# Designing a nanobody against a plant SKP1-like protein

The target is an SKP1-like protein from flowering plants (Mesangiospermae), and the binder is a 123-residue nanobody.

Target sequence: MASTSKKIMLRSSDGEAFEVEEAVAVESQTIKHMIEDDCADNEIPVPNVTSKILAKVLEYCKKHVDAAADKEKIPEDDLKVWDADFVKVDQNTLFDLILAANYLNIKSLLDLTCQTVAEMIKGKTPEEIRKTFNIKNDFTPEEEEEVRRENQWAFE

Starting nanobody: QVQLVETGGGLVQAGGSLRLSCVASGGISSSFAMGWFRQAPGKERDFVAGIRVVDGSTYYQDSVKGRFTISRDNAKNTVYLQMNSLKPEDTAVYYCKALVLNPSSPGLFDGVWGRGTLVTVSS

Computed backbone of the complex, before any changes:
Amino acid sequence: MASTSKKIMLRSSDGEAFEVEEAVAVESQTIKHMIEDDCADNEIPVPNVTSKILAKVLEYCKKHVDAAADKEKIPEDDLKVWDADFVKVDQNTLFDLILAANYLNIKSLLDLTCQTVAEMIKGKTPEEIRKTFNIKNDFTPEEEEEVRRENQWAFE
Amino acid sequence: QVQLVETGGGLVQAGGSLRLSCVASGGISSSFAMGWFRQAPGKERDFVAGIRVVDGSTYYQDSVKGRFTISRDNAKNTVYLQMNSLKPEDTAVYYCKALVLNPSSPGLFDGVWGRGTLVTVSS
């Protein structure tokens, strides 16, 4: 079809293949750069992102591409509501999305997910945050005291 | 990956003003908080002012309240420190710091420091 975008094949870290429109794929600056460098090979490995997380990342990218293409069909206010619902996920998924957005260099997704975590931790001490998210404390006692002293102002 | 660059330091007479800027490569929206610290000759690094990026709440060391103002401009990826009514005791190297959210870090955050900018207040 003359209006059909070029398709890009992505392969997740656990081996699942995803066929997506190029317009969706280039929402990732990392993938965009790979496309520009590997013009003879259309399959692009995404070694740091599982299929479960890549599916969610691509869902986000497609929604935003569709919204930009037709603002009357997907008004800005509706997109904000969609984004808010998109990040209503369990904590591990949210962290995986942050790591994936950072690896794939998707600034709007990174902003959304980091803002979501920042709201979740507002008003909590570092100890409360570690308990809430079940985070290992690998600091020595000396390192922990230094971090606490240096950062107390940010958590009060 | 986040890098912080401070500018705006210099020599100023007591009673004068300076505005420091801290530009964050990669933007400031992934930072939970940003702040300014200073280190005077022979002293330890000391907190000056901070801003929580998520809600804009500000915090000041008592010695600078009413004289210094921290602010942000998200579009420019910059945090500012407006320093008014400067005193010789404000002489120090001023450092920008960011607490960057990193789920891979054992404390959930990476502390990132700038290289500093010298402020000298002459009497």

The site lies in the target's C-terminal helices and loops. It combines hydrophobic residues, including F95, I121, F133, W153 and F155, with charged ones such as D111, K122 and E150. Numbering is sequential along each chain rather than by an antibody scheme, and all mutations are in the binder.

All structures and binding effects here are predicted, not measured. Each round modifies the best design so far, called the baseline, which changes only where stated.

## Round 1: G50A, L101R, L108V

G50 grazes target W153, L101 rests on target V117, and L108 sits against target F95, F133 and I135. The triple mutant ranks far worse and has no reliable pose. Adding charge and shortening a leucine in hydrophobic surroundings could both hurt.

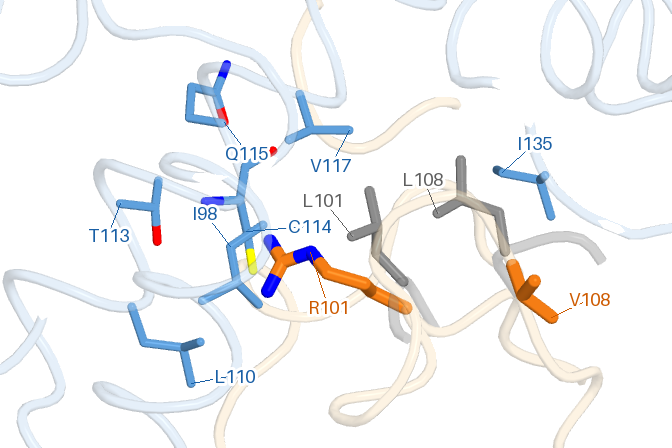
L101R and L108V overlaid on the earlier pose near target V117 and I135, with old side chains gray, new ones orange and target residues blue. Only one of the repeated predictions is pictured each time, with dashes for its possible hydrogen bonds; the text counts only contacts that most of the models share.

## Round 2: G27E, S104M, L108T

G27 lightly touches target K107, S104 brushes target L99, and L108 contacts target F95, F133 and I135. The calculation disfavors this set, leaving its pose uncertain. Small, polar threonine may suit that hydrophobic patch poorly, though its effect is not isolated.

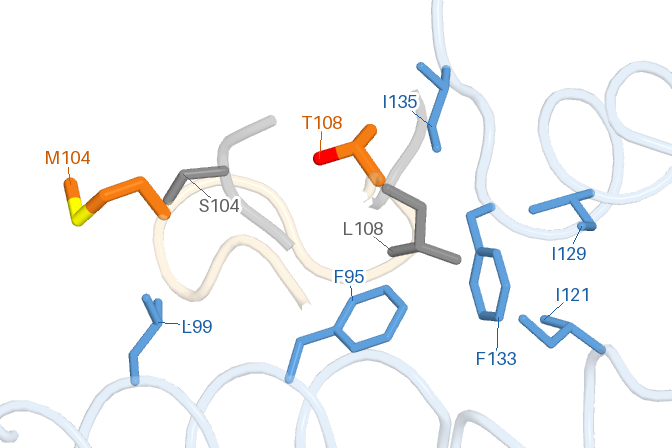
L108T and S104M with target F95, L99, F133 and I135.

## Round 3: P106F, F109E

In CDR3, P106 lies against target F139, and F109 against target I121 and F155. The pair comes out far behind in the prediction, without a dependable pose. Burying glutamate may be costly, as may losing proline's rigidity.

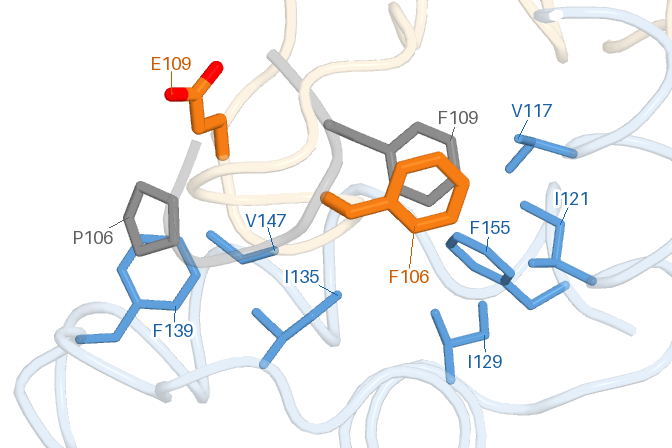
P106F and F109E overlaid on the earlier pose near target I121, F139 and F155.

## Round 4: G111H

G111, in CDR3, has no consistent target contact. Histidine ranks better and enters the baseline. It only skims target V147 and N151, while binder Y59 replaces F37 against target W153. These small shifts do not clearly explain the gain.

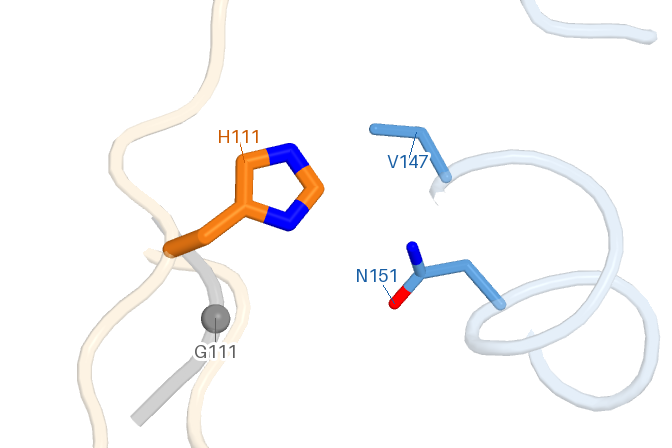
G111H with target V147 and N151.

## Round 5: S104Y

S104, in CDR3, just reaches target L99. The tyrosine variant comes out behind in the prediction. Its ring packs against that leucine and binder L108 gains target I129, but binder P103 loses target I98. Extra bulk may displace the loop.

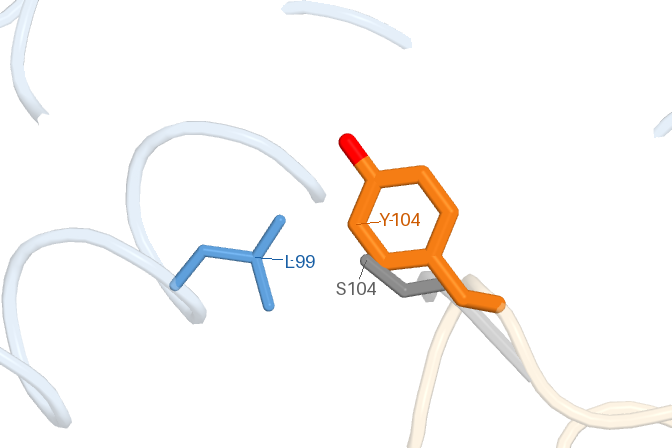
S104Y beside target L99.

## Round 6: F32I

F32, in CDR1, spans target A118, I121, A154 and F155. Isoleucine ranks about the same, so the baseline keeps phenylalanine. I32 retains only target F155, but new packing elsewhere, including binder F37 on target W153, may compensate.

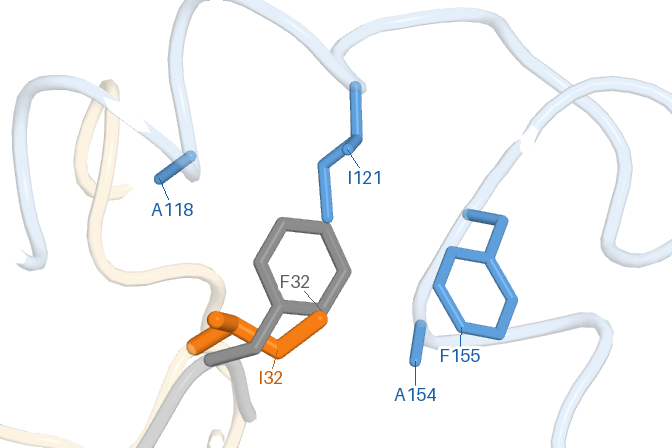
F32I among target A118, I121, A154 and F155.

## Round 7: P103M

P103, in CDR3, nestles against target F95, I98 and L99. Methionine is strongly disfavored by the calculation, and no trustworthy pose emerges. Since both residues are nonpolar, proline's compact shape or backbone constraint probably matters.

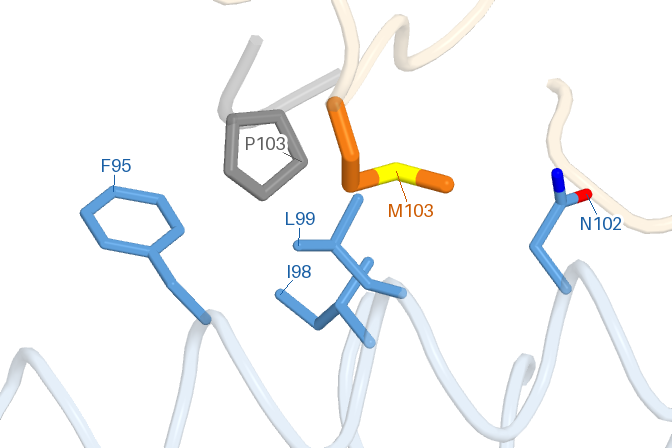
P103M near target F95, I98 and L99.

## Round 8: S104M

S104 makes only marginal contact with target L99. With methionine, the design ranks worse. Like tyrosine, it packs on that leucine without benefit, suggesting that the loop prefers a small or polar residue here.

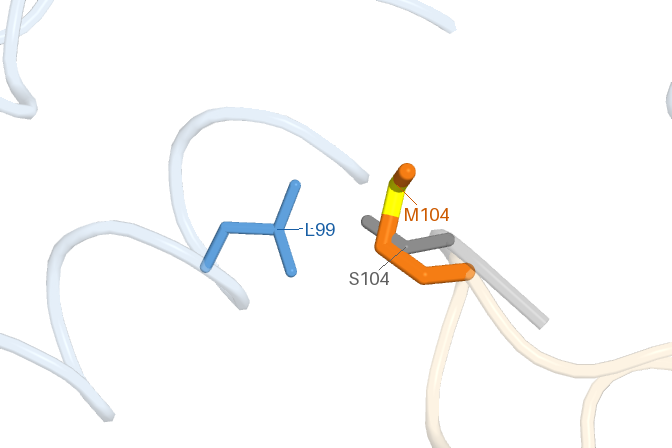
S104M beside target L99.

## Round 9: V53I, V54Y, S105M

V54, in CDR2, contacts target Q115, A118 and E119, while V53 and S105 have no stable partners. The combination comes out ahead in the prediction and becomes the baseline.

Y54 forms a backbone hydrogen bond with target Q115 and packs on target A118 and K122. Binder F37 regains target W153, and binder D55 loses its salt bridge to target K122. I53 and M105 still lack steady contacts, and no single mutation can be credited.

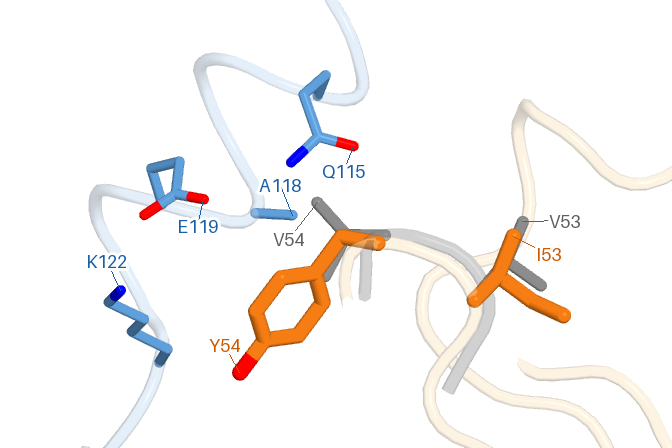
V54Y and V53I with target Q115, A118, E119 and K122.

## Round 10: R52V, L108F

R52, in CDR2, hydrogen-bonds to the target backbone at A154 and E156. L108 contacts target F95, I121, F133 and I135. The calculation heavily disfavors the pair. F108 additionally reaches target V117 and I129, but V52 merely grazes target W153 and A154. Losing arginine's hydrogen bonds or crowding the hydrophobic patch could be responsible.

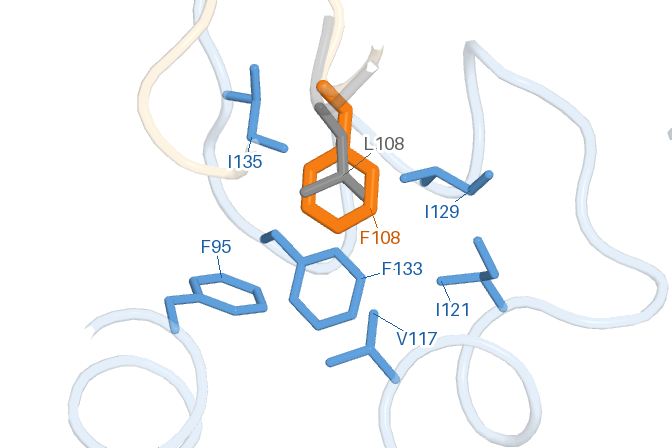
L108F among target F95, V117, I121, I129, F133 and I135.

## Round 11: M34Q

M34, in CDR1, scarcely touches target W153. Glutamine ranks worse. It keeps that faint contact, while binder S29 stops packing on target D111. This position usually faces the nanobody core, so a polar residue may unsettle CDR1.

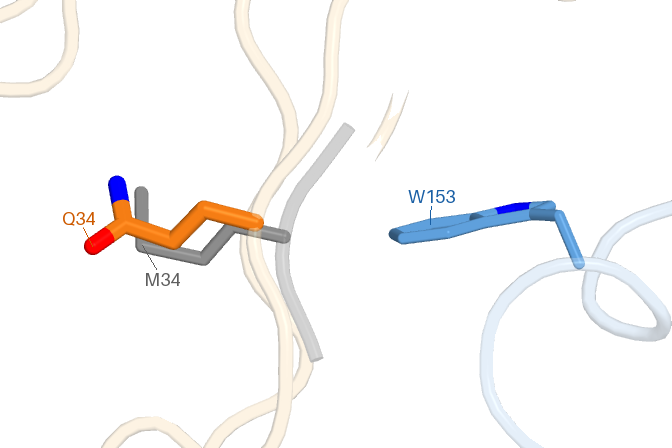
M34Q near target W153.

## Round 12: M34Q, S104Y

M34 and S104 lightly touch target W153 and L99, respectively. Together, the mutations come out far behind in the prediction. Y104 packs on target L99, but binder S29 leaves target D111 and binder R52 loses its bond to target A154. The disturbance seems to spread across loops.

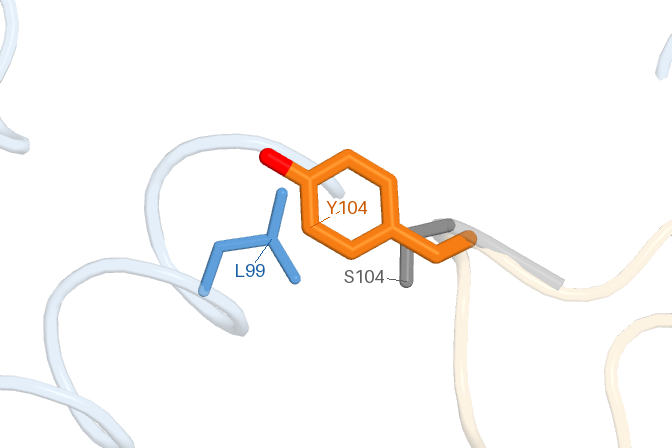
S104Y next to target L99.

## Round 13: L99K

The binder's L99, in CDR3, packs against target N151 and F155. Lysine ranks far worse. It keeps target F155 and hydrogen-bonds to the target backbone at E156, but binder S29, S30 and F32 each lose a packing contact. One new bond probably cannot offset placing charge in this nonpolar spot.

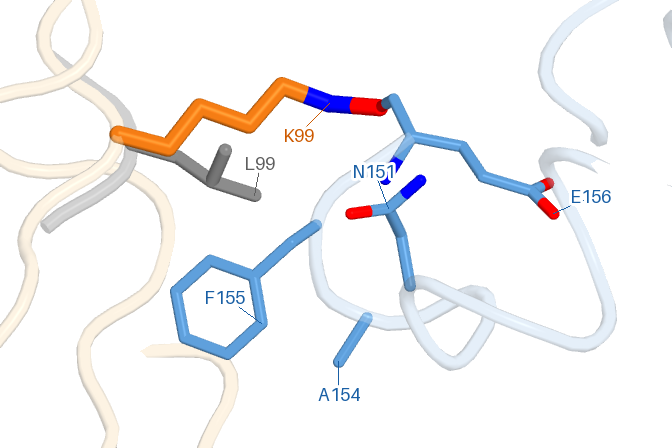
L99K with target N151, F155 and E156.

## Round 14: S31I, S104Y

S31, in CDR1, has no lasting target contact, and S104 skims target L99. This variant is strongly disfavored by the calculation. Its pose is unreliable, so contacts offer no explanation, although tyrosine at 104 has already fared poorly.

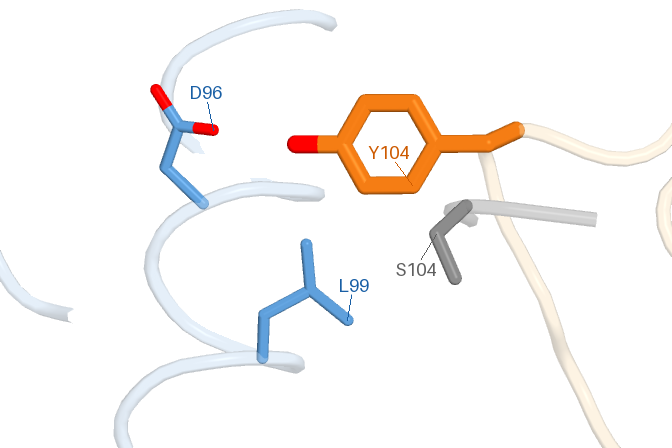
S104Y near target D96 and L99.

## Round 15: I28T

I28, in CDR1, makes no steady target contact. Threonine comes out behind in the prediction. It hydrogen-bonds to target N105 and packs on target N105, K107 and L110, while binder S29 loses target D111. The loop appears to make an unfavorable trade.

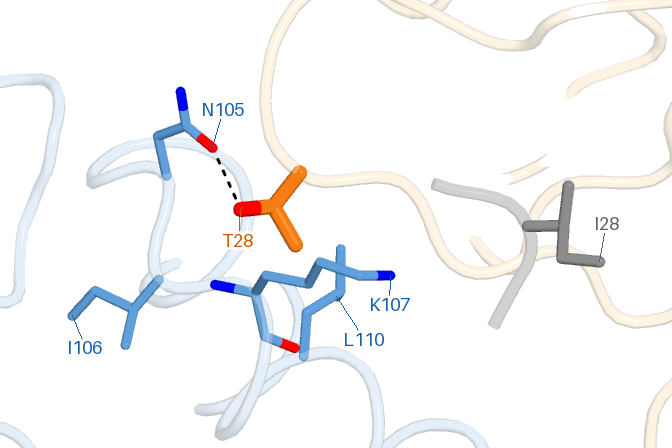
I28T near target N105, K107 and L110, with the old binder overlaid on the new pose.

## Round 16: S104Y

S104 still only brushes target L99. On this baseline, tyrosine alone ranks far worse. It packs on that leucine while binder R52 loses its bond to target A154. This mutation could therefore account for much of the decline in rounds 12 and 14.

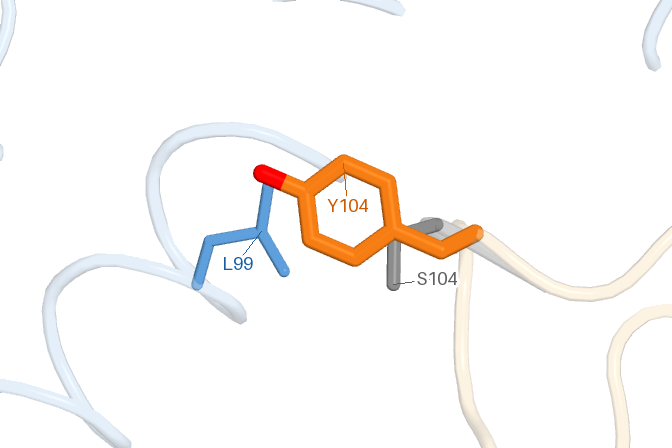
S104Y alongside target L99.

## Round 17: S29N, Y54V

S29 packs on and hydrogen-bonds to target D111. Y54 contacts target Q115, A118 and K122. The calculation favors the pair, making it the baseline.

N29 keeps the packing without the hydrogen bond, and V54 contacts target A118, E119 and K122. Binder F32 and R52 now also reach target K122, and binder D55 recovers its salt bridge. Valine may leave more room around that lysine, but the two mutations' effects cannot be separated.

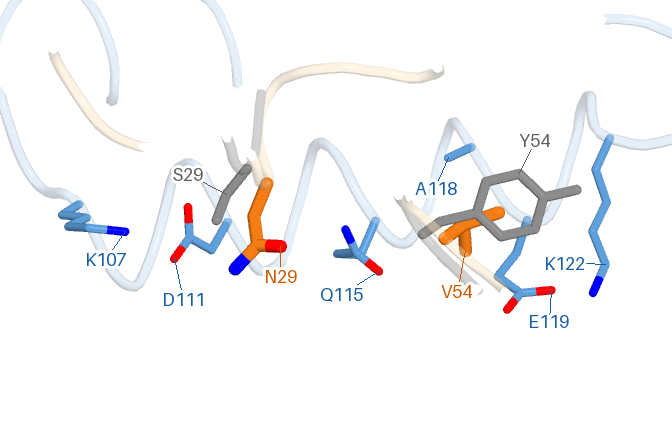
Y54V and S29N with target D111, A118, E119 and K122.

## Round 18: S30F, V54Y, S104Y

S30 rests on target L110 and C114, V54 on target A118, E119 and K122, and S104 faintly on target L99. The set comes out far behind in the prediction. F30 adds target I98, and Y104 hydrogen-bonds to target D96. However, Y54 loses target E119, binder N29 leaves target D111, and binder F32 and R52 leave target K122. The added rings may crowd the interface.

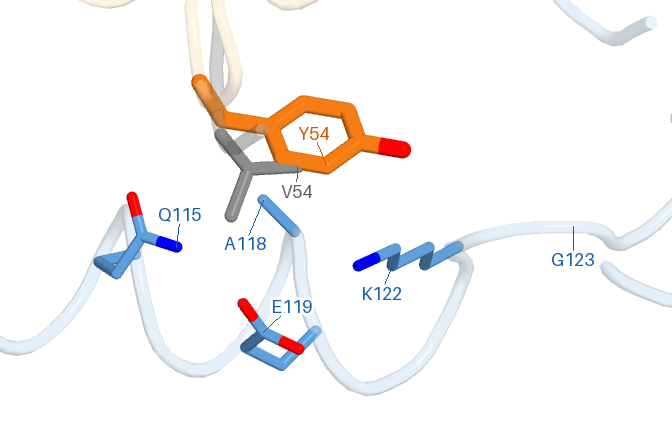
V54Y near target Q115, A118, E119 and K122.

## The resulting design

The best design comes from round 17 and carries S29N, V53I, S105M and G111H. It ranks far better than the start, with a confidently predicted interface.

Final sequence: QVQLVETGGGLVQAGGSLRLSCVASGGINSSFAMGWFRQAPGKERDFVAGIRIVDGSTYYQDSVKGRFTISRDNAKNTVYLQMNSLKPEDTAVYYCKALVLNPSMPGLFDHVWGRGTLVTVSS

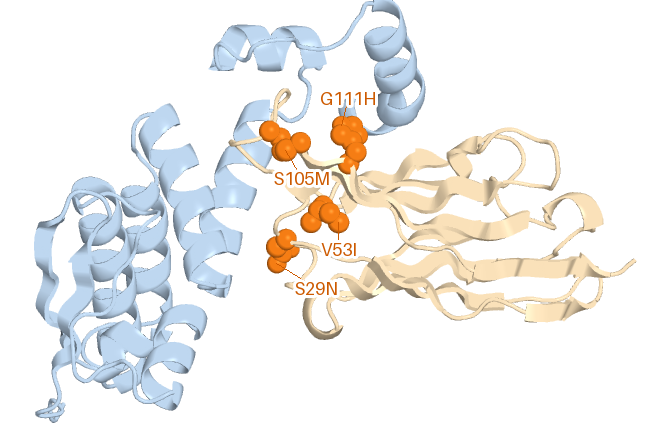
The final complex, with the target pale blue, the binder pale orange and side chains that differ from the start as orange spheres.

## What this target wants from a binder

The predictions favor a closely fitted, nonpolar CDR3. Binder P103 meets target F95, I98 and L99, while binder L99 and F109 cover target F155, and binder L108 sits among target F95, I121, F133 and I135. Single mutations support keeping P103 and L99; the evidence for L108 and F109 comes from combined changes. Histidine is preferred to glycine at binder position 111, for unclear reasons.

Around this core, the modelled interface pairs binder R52 with the target backbone at E156, D55 with target K122, and K97 with target E150 and N151. Binder F47 and Y59 provide aromatic packing on target W153. Binder position 32 accepts either phenylalanine or isoleucine, and the best design uses valine at 54.

The calculations argue against bulk at binder position 104, glutamine at 34, threonine at 28, and charge on CDR3's hydrophobic face. Losing the packing between binder position 29 and target D111 repeatedly accompanies poorer predictions, and a new contact seldom helps when established ones disappear.